Nanobody substitutions against an Omnitrophota acylphosphatase

The target, an acylphosphatase from an unclassified Candidatus Omnitrophota bacterium, ends in a phenylalanine, and this terminal aromatic residue lay within the nanobody's site. All structures and binding outcomes here were computed, and none came from an experiment.

Target sequence: MISRIHLFYSGYVQGVGFRFTAERIALSLGLKGWVKNLRDGRVEVVAEGEKGLLEDFMQQIQKSFLGRYIRDVEVAWEEATGEFESFEIGF

Starting nanobody: QVQLVESGGGLVQAGDSLRLSCAASGRTFSLYLMGWFRQAPGKERERVASINLRRGRTDYADSVKGRFTISRDNAKRTLYLQMNTLKPEDTAVYYCAADDIQDIRYWGQGTQVTVSS

Folding the sequences together gives this model.
Amino acid sequence: MISRIHLFYSGYVQGVGFRFTAERIALSLGLKGWVKNLRDGRVEVVAEGEKGLLEDFMQQIQKSFLGRYIRDVEVAWEEATGEFESFEIGF
Amino acid sequence: QVQLVESGGGLVQAGDSLRLSCAASGRTFSLYLMGWFRQAPGKERERVASINLRRGRTDYADSVKGRFTISRDNAKRTLYLQMNTLKPEDTAVYYCAADDIQDIRYWGQGTQVTVSS
């Protein structure tokens, strides 16, 4: 059974290696989806995988060096679509 | 630390093809993502195509799907945009862009593509 999370990270989160770090963590956990920078300065993540691994993903981001740059995170659990073949970085 | 130089732009007629090149130099080993953007007069710069340099995955704006193809030659450190079935609406300055592992974005100077009817 796979789940889906939709994340919006706020803070000083662009220009600090967020997308690279998120991709590395997601790949290590076997998650699929994407990460990209939003024009408003946030970082958006969509990820699919086993629920416990999605929770690990969020924890690893928060415990990494990125944690001090994150002011807030909006978390939404969504119905998984299975549409992703890999985890990708976008512009 | 990264320089991007576009070439291959020009004046062509509707229906023609054109191939853009972007030569990357400097500390290119740290780049993760490259792509093409375009900006027409009076409009915002928009993404045209992108490629993940490690995994090879590509993505395209809806307006160019099926007509444009992004590719790269790692040995030459060159990014390409093959533009087929050009339309007057494709007229713009085309920019090469790259993001590195620190999320620093690099831009080329741009190359003009003009498609006449």

Residues are numbered sequentially along each chain, not by an antibody scheme. Besides the terminal F91, the site included the target's loop around G15 and G17, a helix bearing R19, F20, E23 and L27, and an acidic stretch containing E85 and E88. Each design was built on and compared with the best so far, called the reference. All substitutions were in the nanobody.

Design 1. Y32I in CDR1 and R105L in CDR3 left predicted affinity about the same. Y32 had rested against the target's F20 and I89, which isoleucine only grazed. L105 kept the contact with target F91 and removed a positive charge near target R19. A loss and a gain may have cancelled, and the starting nanobody remained the reference.

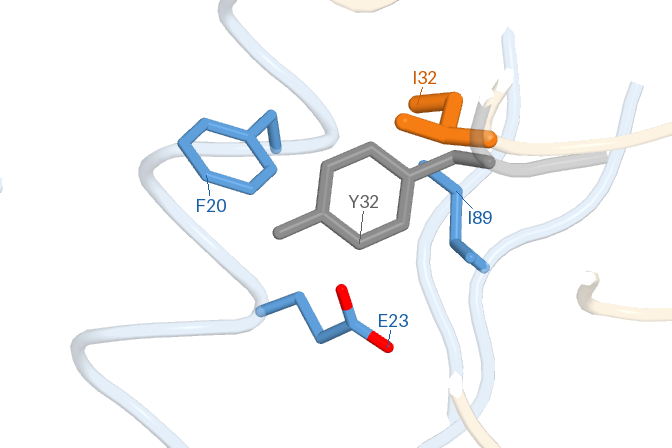
Y32I beside target F20, E23 and I89, with the old side chain gray, the new one orange and target residues blue. The close-ups each come from a single predicted structure, whose polar contacts are dashed; the text counts only contacts that most of the models share.

Design 2. With L33F in CDR1 and I101E in CDR3, predicted affinity decreased. L33 had lain against target G90 and F91, and I101 against F20. The variant could not be placed reliably, so its contacts were unknown. A bulkier ring may have crowded the target's terminus, or a carboxylate may have suited F20 poorly.

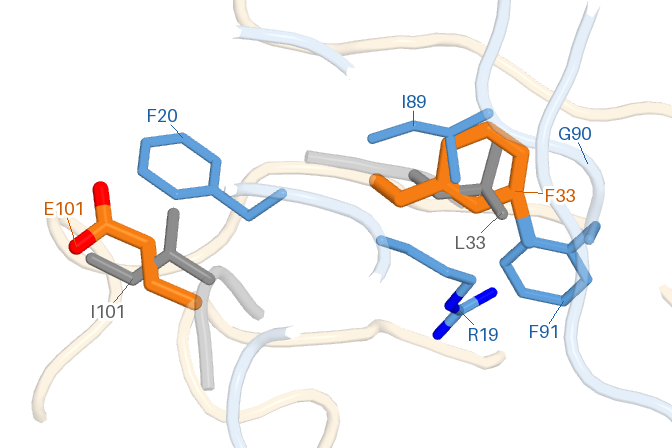
L33F and I101E with target R19, F20, I89, G90 and F91.

Design 3. L33D and D103H (CDR3) were predicted to destabilize the complex severely, and no trustworthy binding geometry emerged. D103 had formed a salt bridge with target R19 and hydrogen bonds to the backbone of G17 and F18, a role histidine would probably fill poorly. Aspartate at 33 also put charge where leucine had met the F91 ring. Either could have been responsible.

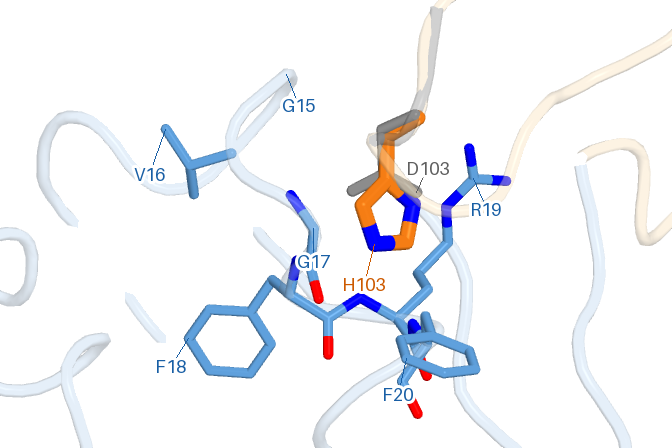
D103H laid onto the earlier design's pose, with target G15 through F20.

Design 4. The CDR2 pair R55L and R57Q lowered predicted affinity. Both arginines had formed salt bridges with target E88, and R57 also with E85. L55 only brushed the target's E23 and L27, while Q57 hydrogen-bonded to S86. Neutral side chains apparently complemented this acidic stretch less well.

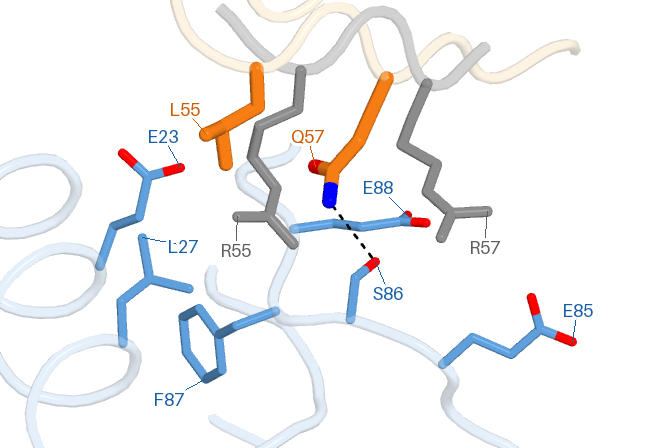
R55L and R57Q among target E23, L27 and E85 through E88.

Design 5. R57K and I101W made no appreciable difference to predicted affinity, and the reference stood. Lysine stayed against target E88, keeping the positive charge but not the salt bridges. Tryptophan, despite its size, only skimmed target G17 and F20. The contacts looked poorer and did not explain the tie.

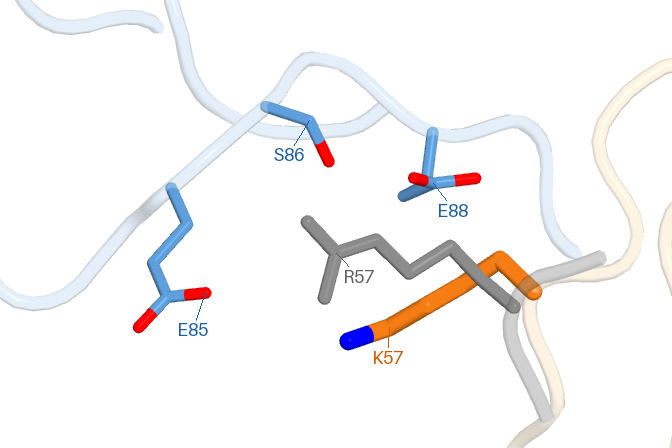
R57K beside target E85, S86 and E88.

Design 6. I101T and R105Q increased predicted affinity, and this design became the reference. Threonine still met target F20. Glutamine withdrew almost entirely from F91 but removed the like charge near R19, and the salt bridge to target E23 passed from the nanobody's R54 to R55. Relieved repulsion may have helped, although R105L had also removed that charge without a net gain in design 1.

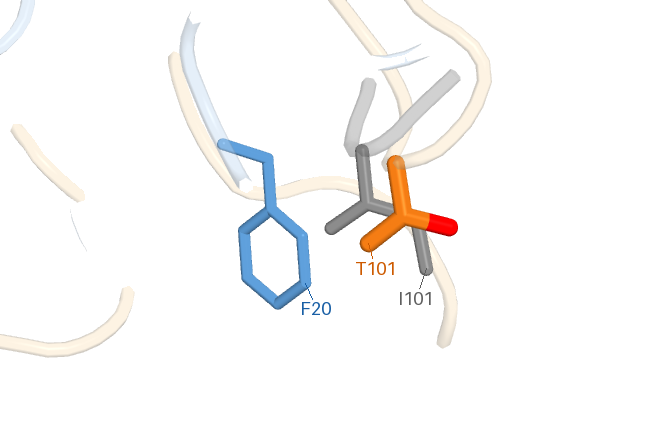
I101T beside target F20.

Design 7. Combining N52Y in CDR2 with T101F sharply decreased predicted affinity. N52, initially hydrogen-bonded to target E88, bonded to E23 in the current reference, while T101 touched F20. Both gave way to large rings. With no dependable model of the complex, crowding at either position was only a possibility.

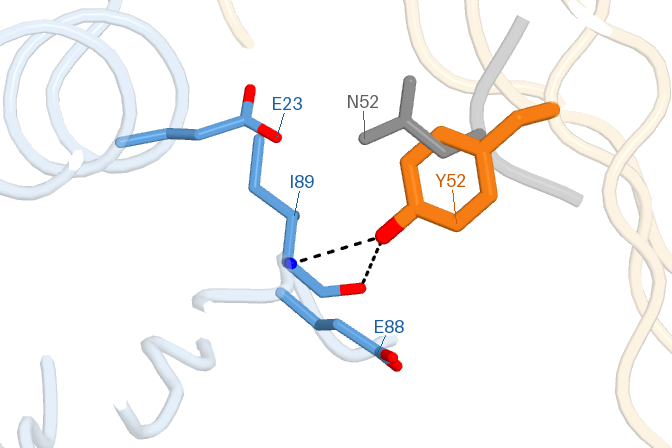
N52Y with target E23, E88 and I89.

Design 8. R55T, together with Q102S in CDR3, was predicted to destabilize the complex. R55 had paired with target E23, lain along L27 and hydrogen-bonded to the F87 backbone, whereas the short threonine held no lasting contact. At 102, a glancing touch became a main-chain hydrogen bond with target G17, which seemingly could not make up for the arginine.

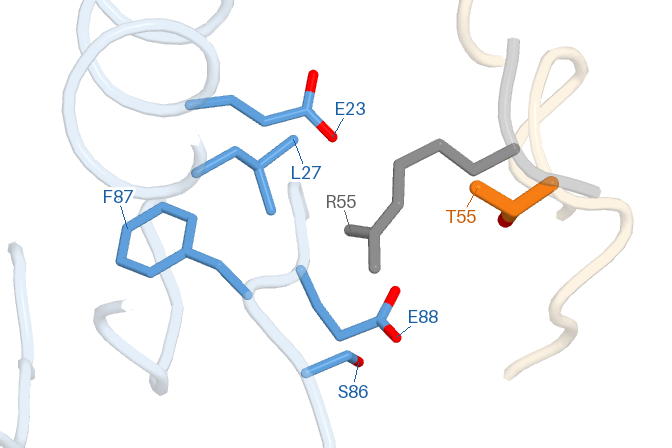
R55T with target E23, L27, S86, F87 and E88.

Design 9. Y32L, with A97W and Q102F in CDR3, raised predicted affinity, and all three were carried forward. Leucine preserved the packing on target F20 and I89, tryptophan offered F91 a much broader surface than alanine, and F102 settled against G15 and V16, which glutamine had hardly reached. The nanobody's R55 also gained a hydrogen bond to target S86. Greater nonpolar burial was a plausible cause, but no single substitution could be credited.

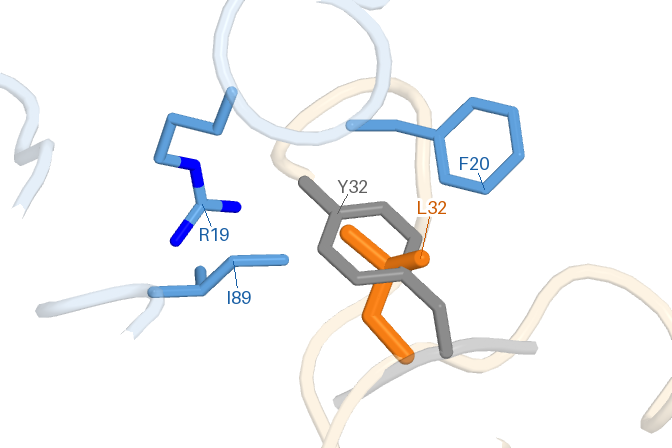
Y32L with target R19, F20 and I89.

Design 10. After S50V (CDR2), R55W and D103F, predicted affinity fell steeply, and the placement became uncertain. S50 had touched target F91, and R55 had paired with E23 and E88. D103 had engaged R19, N37 and the G15 backbone. Aromatic rings could not reproduce those charge pairs, which probably contributed.

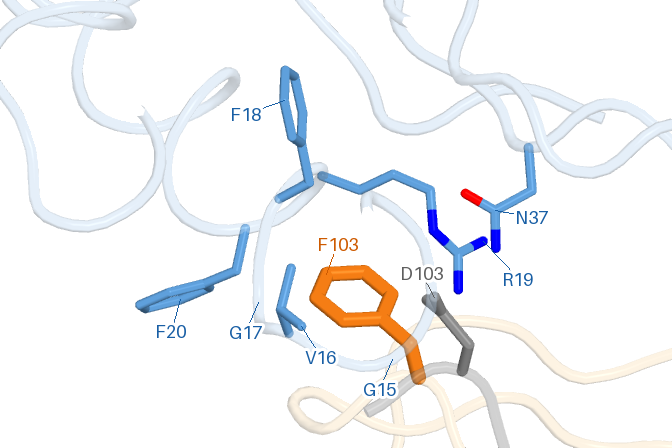
D103F with target G15 through F20 and N37.

Design 11. L33S and D103G were predicted to destabilize the complex greatly, again without a credible pose. Serine offered little of leucine's surface to target F91, and glycine had no side chain for R19 or N37. Since both residues shrank, lost interactions were a likelier cause than crowding.

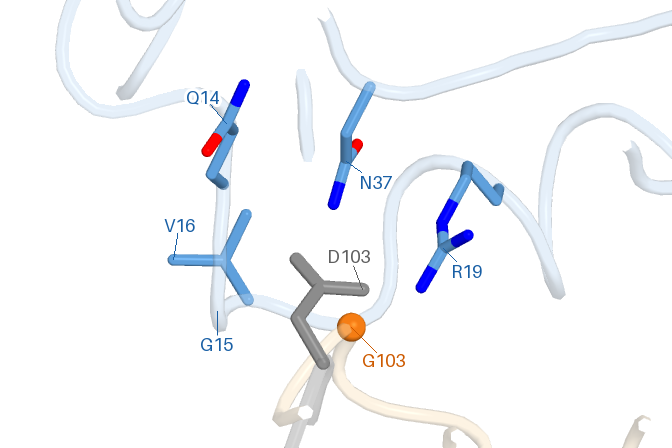
D103G with target Q14, G15, V16, R19 and N37.

Design 12. L32F, N52S and F102W brought a large decrease in predicted affinity. The reference had L32 on target F20 and I89, N52 bonded to E23, and F102 on G15 and V16. The variant's pose was unresolved, so the cause remained open, though a ring at 32 had been accommodated earlier as tyrosine.

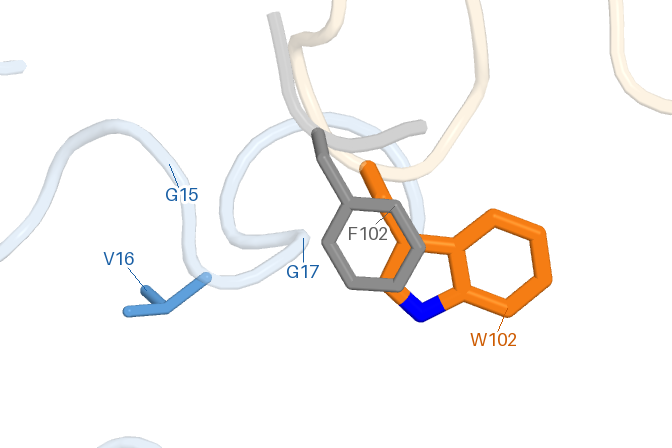
F102W beside target G15, V16 and G17.

Design 13. L53V in CDR2 and T101F were predicted to stabilize the complex, giving a new reference. Neither residue at 53 made a persistent contact. T101 had by now only grazed target G17 and F20, and phenylalanine packed against both, although the nanobody's F102 loosened from G15 and V16. The new packing was the visible gain, but an indirect effect of V53 could not be excluded. T101F had also been in design 7, so suspicion there shifted toward N52Y.

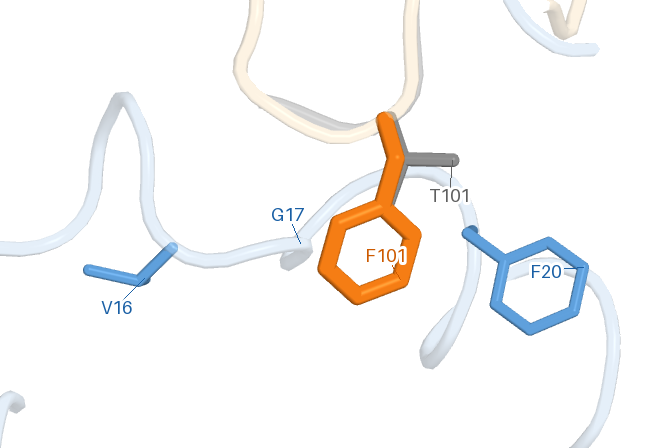
T101F with target V16, G17 and F20.

Design 14. With F29S in CDR1 and N52Y, predicted affinity dropped markedly. Position 29 had no stable contact before or after. Tyrosine traded the hydrogen bond with target E23 for bonds to E88 and the I89 backbone, and pressed against E23 and I89. However, the nanobody's L32 lost I89, R55 lost its bonds to S86 and F87, and D59 came near the like-charged target E88. The ring seemed to gain contacts at its neighbors' expense.

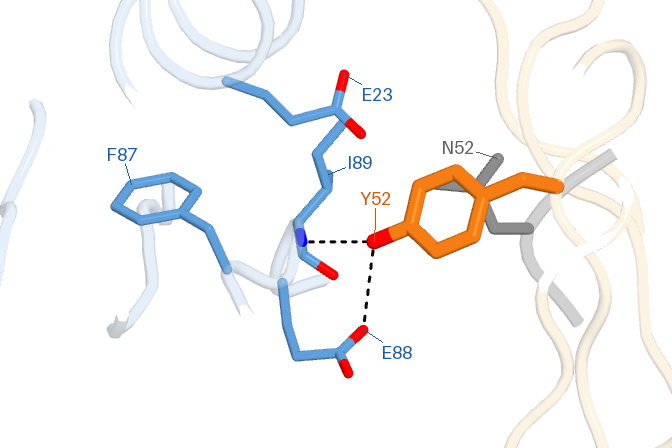
N52Y with target E23, F87, E88 and I89.

Design 15. S30L in CDR1, with N52Y and R54F in CDR2, decreased predicted affinity. Position 30 stayed clear of the target, and F54 lost the contact R54 had made with target F20. Y52 sat as in design 14, and again L32 left target I89 and R55 lost S86. Renewed packing of F102 on target V16 apparently did not compensate.

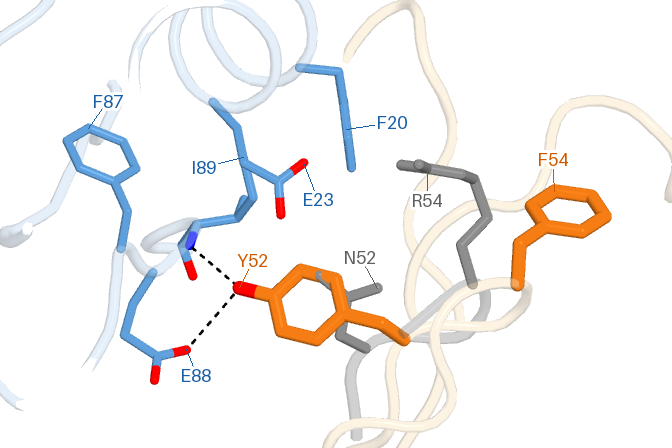
N52Y and R54F with target F20, E23, F87, E88 and I89.

Design 16. N52Q, R55Q and D99T (CDR3) were predicted to destabilize the complex substantially. Q52 moved from target E23 to E88 and I89. Q55 kept arginine's partners but only hydrogen-bonded to E23, and T99 likewise reduced a salt bridge with target R19 to a hydrogen bond. Charge pairing may have mattered more than polar contact alone, even though the nanobody's R57 regained target E85.

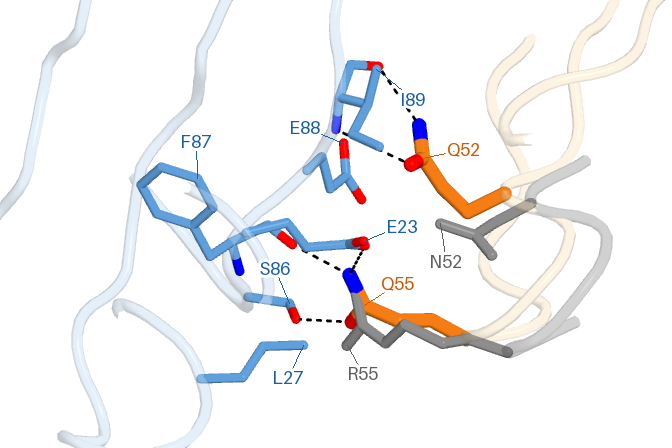
R55Q and N52Q with target E23, L27 and S86 through I89.

Design 17. S50M, F101M and F102T left predicted affinity essentially level and were not kept. M50 still met target F91, M101 held F20 but not G17, and T102 touched the glycine-rich loop only lightly, much as F102 had. The nanobody's N52 and R55 exchanged target E23 for I89 and E88, respectively. The interface seemed able to absorb this rearrangement.

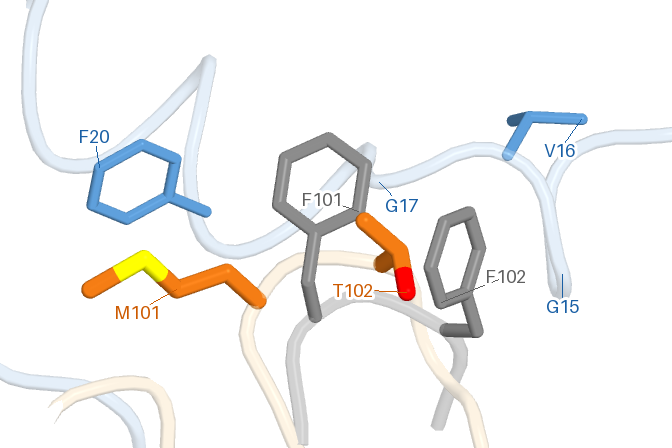
F101M and F102T with target G15, V16, G17 and F20.

Design 18. L33V, R57Q and D100E (CDR3) caused a steep decrease in predicted affinity. The shorter valine kept target I89 but no longer reached F91. Q57 hydrogen-bonded to target S86 and E88 in place of the E88 salt bridge, and position 100 remained marginal to R19. The lost packing and lost charge were both plausible causes.

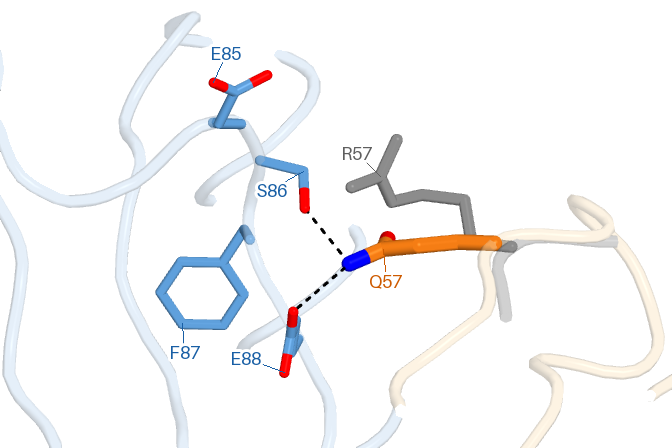
R57Q with target E85 through E88.

Design 19. N52Y and R54F were predicted to destabilize the complex strongly. Y52 hydrogen-bonded to target E23 and the I89 backbone, yet L32 again lost I89 and R55 lost S86 and F87. F54 had no lasting contact, and D59 approached target E88. Design 15 differed only by S30L and had suffered less, which position 30's lack of contacts left unexplained.

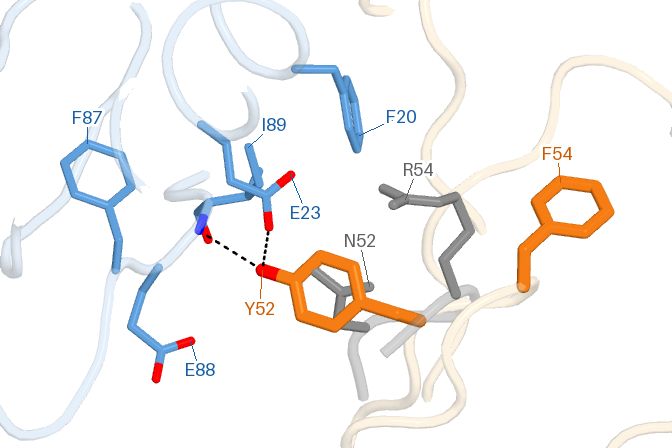
N52Y and R54F with target F20, E23, F87, E88 and I89.

Design 13 was the best overall, with a confidently modelled interface and far higher predicted affinity than the start. It carried Y32L, L53V, A97W, I101F, Q102F and R105Q.

Final nanobody: QVQLVESGGGLVQAGDSLRLSCAASGRTFSLLLMGWFRQAPGKERERVASINVRRGRTDYADSVKGRFTISRDNAKRTLYLQMNTLKPEDTAVYYCWADDFFDIQYWGQGTQVTVSS

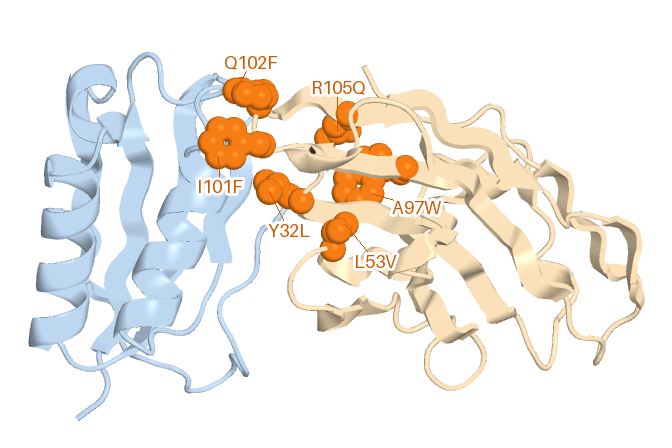
The final complex, with the target pale blue, the nanobody pale orange and side chains differing from the start as orange spheres.

The predictions favored a binder that enclosed target F91, here with L33, S50, W97 and framework F37 and R47, and covered F20 with nonpolar groups such as L32 and F101. Around this core they favored complementary charges: aspartates at 99 and 103 facing target R19, with D103 also bonding to the glycine-rich loop, and positive residues at 55 and 57 facing E23 and E88. A compact asparagine suited 52, and neutral glutamine served at 105. Positions 50, 101 and 102 allowed some variety.

The substitutions to avoid were those that recurred in designs with lower predicted affinity: replacing L33 or D103, removing the charge at 55 or 57, and placing tyrosine at 52. Because substitutions always came in groups, these preferences were inferred from recurring patterns.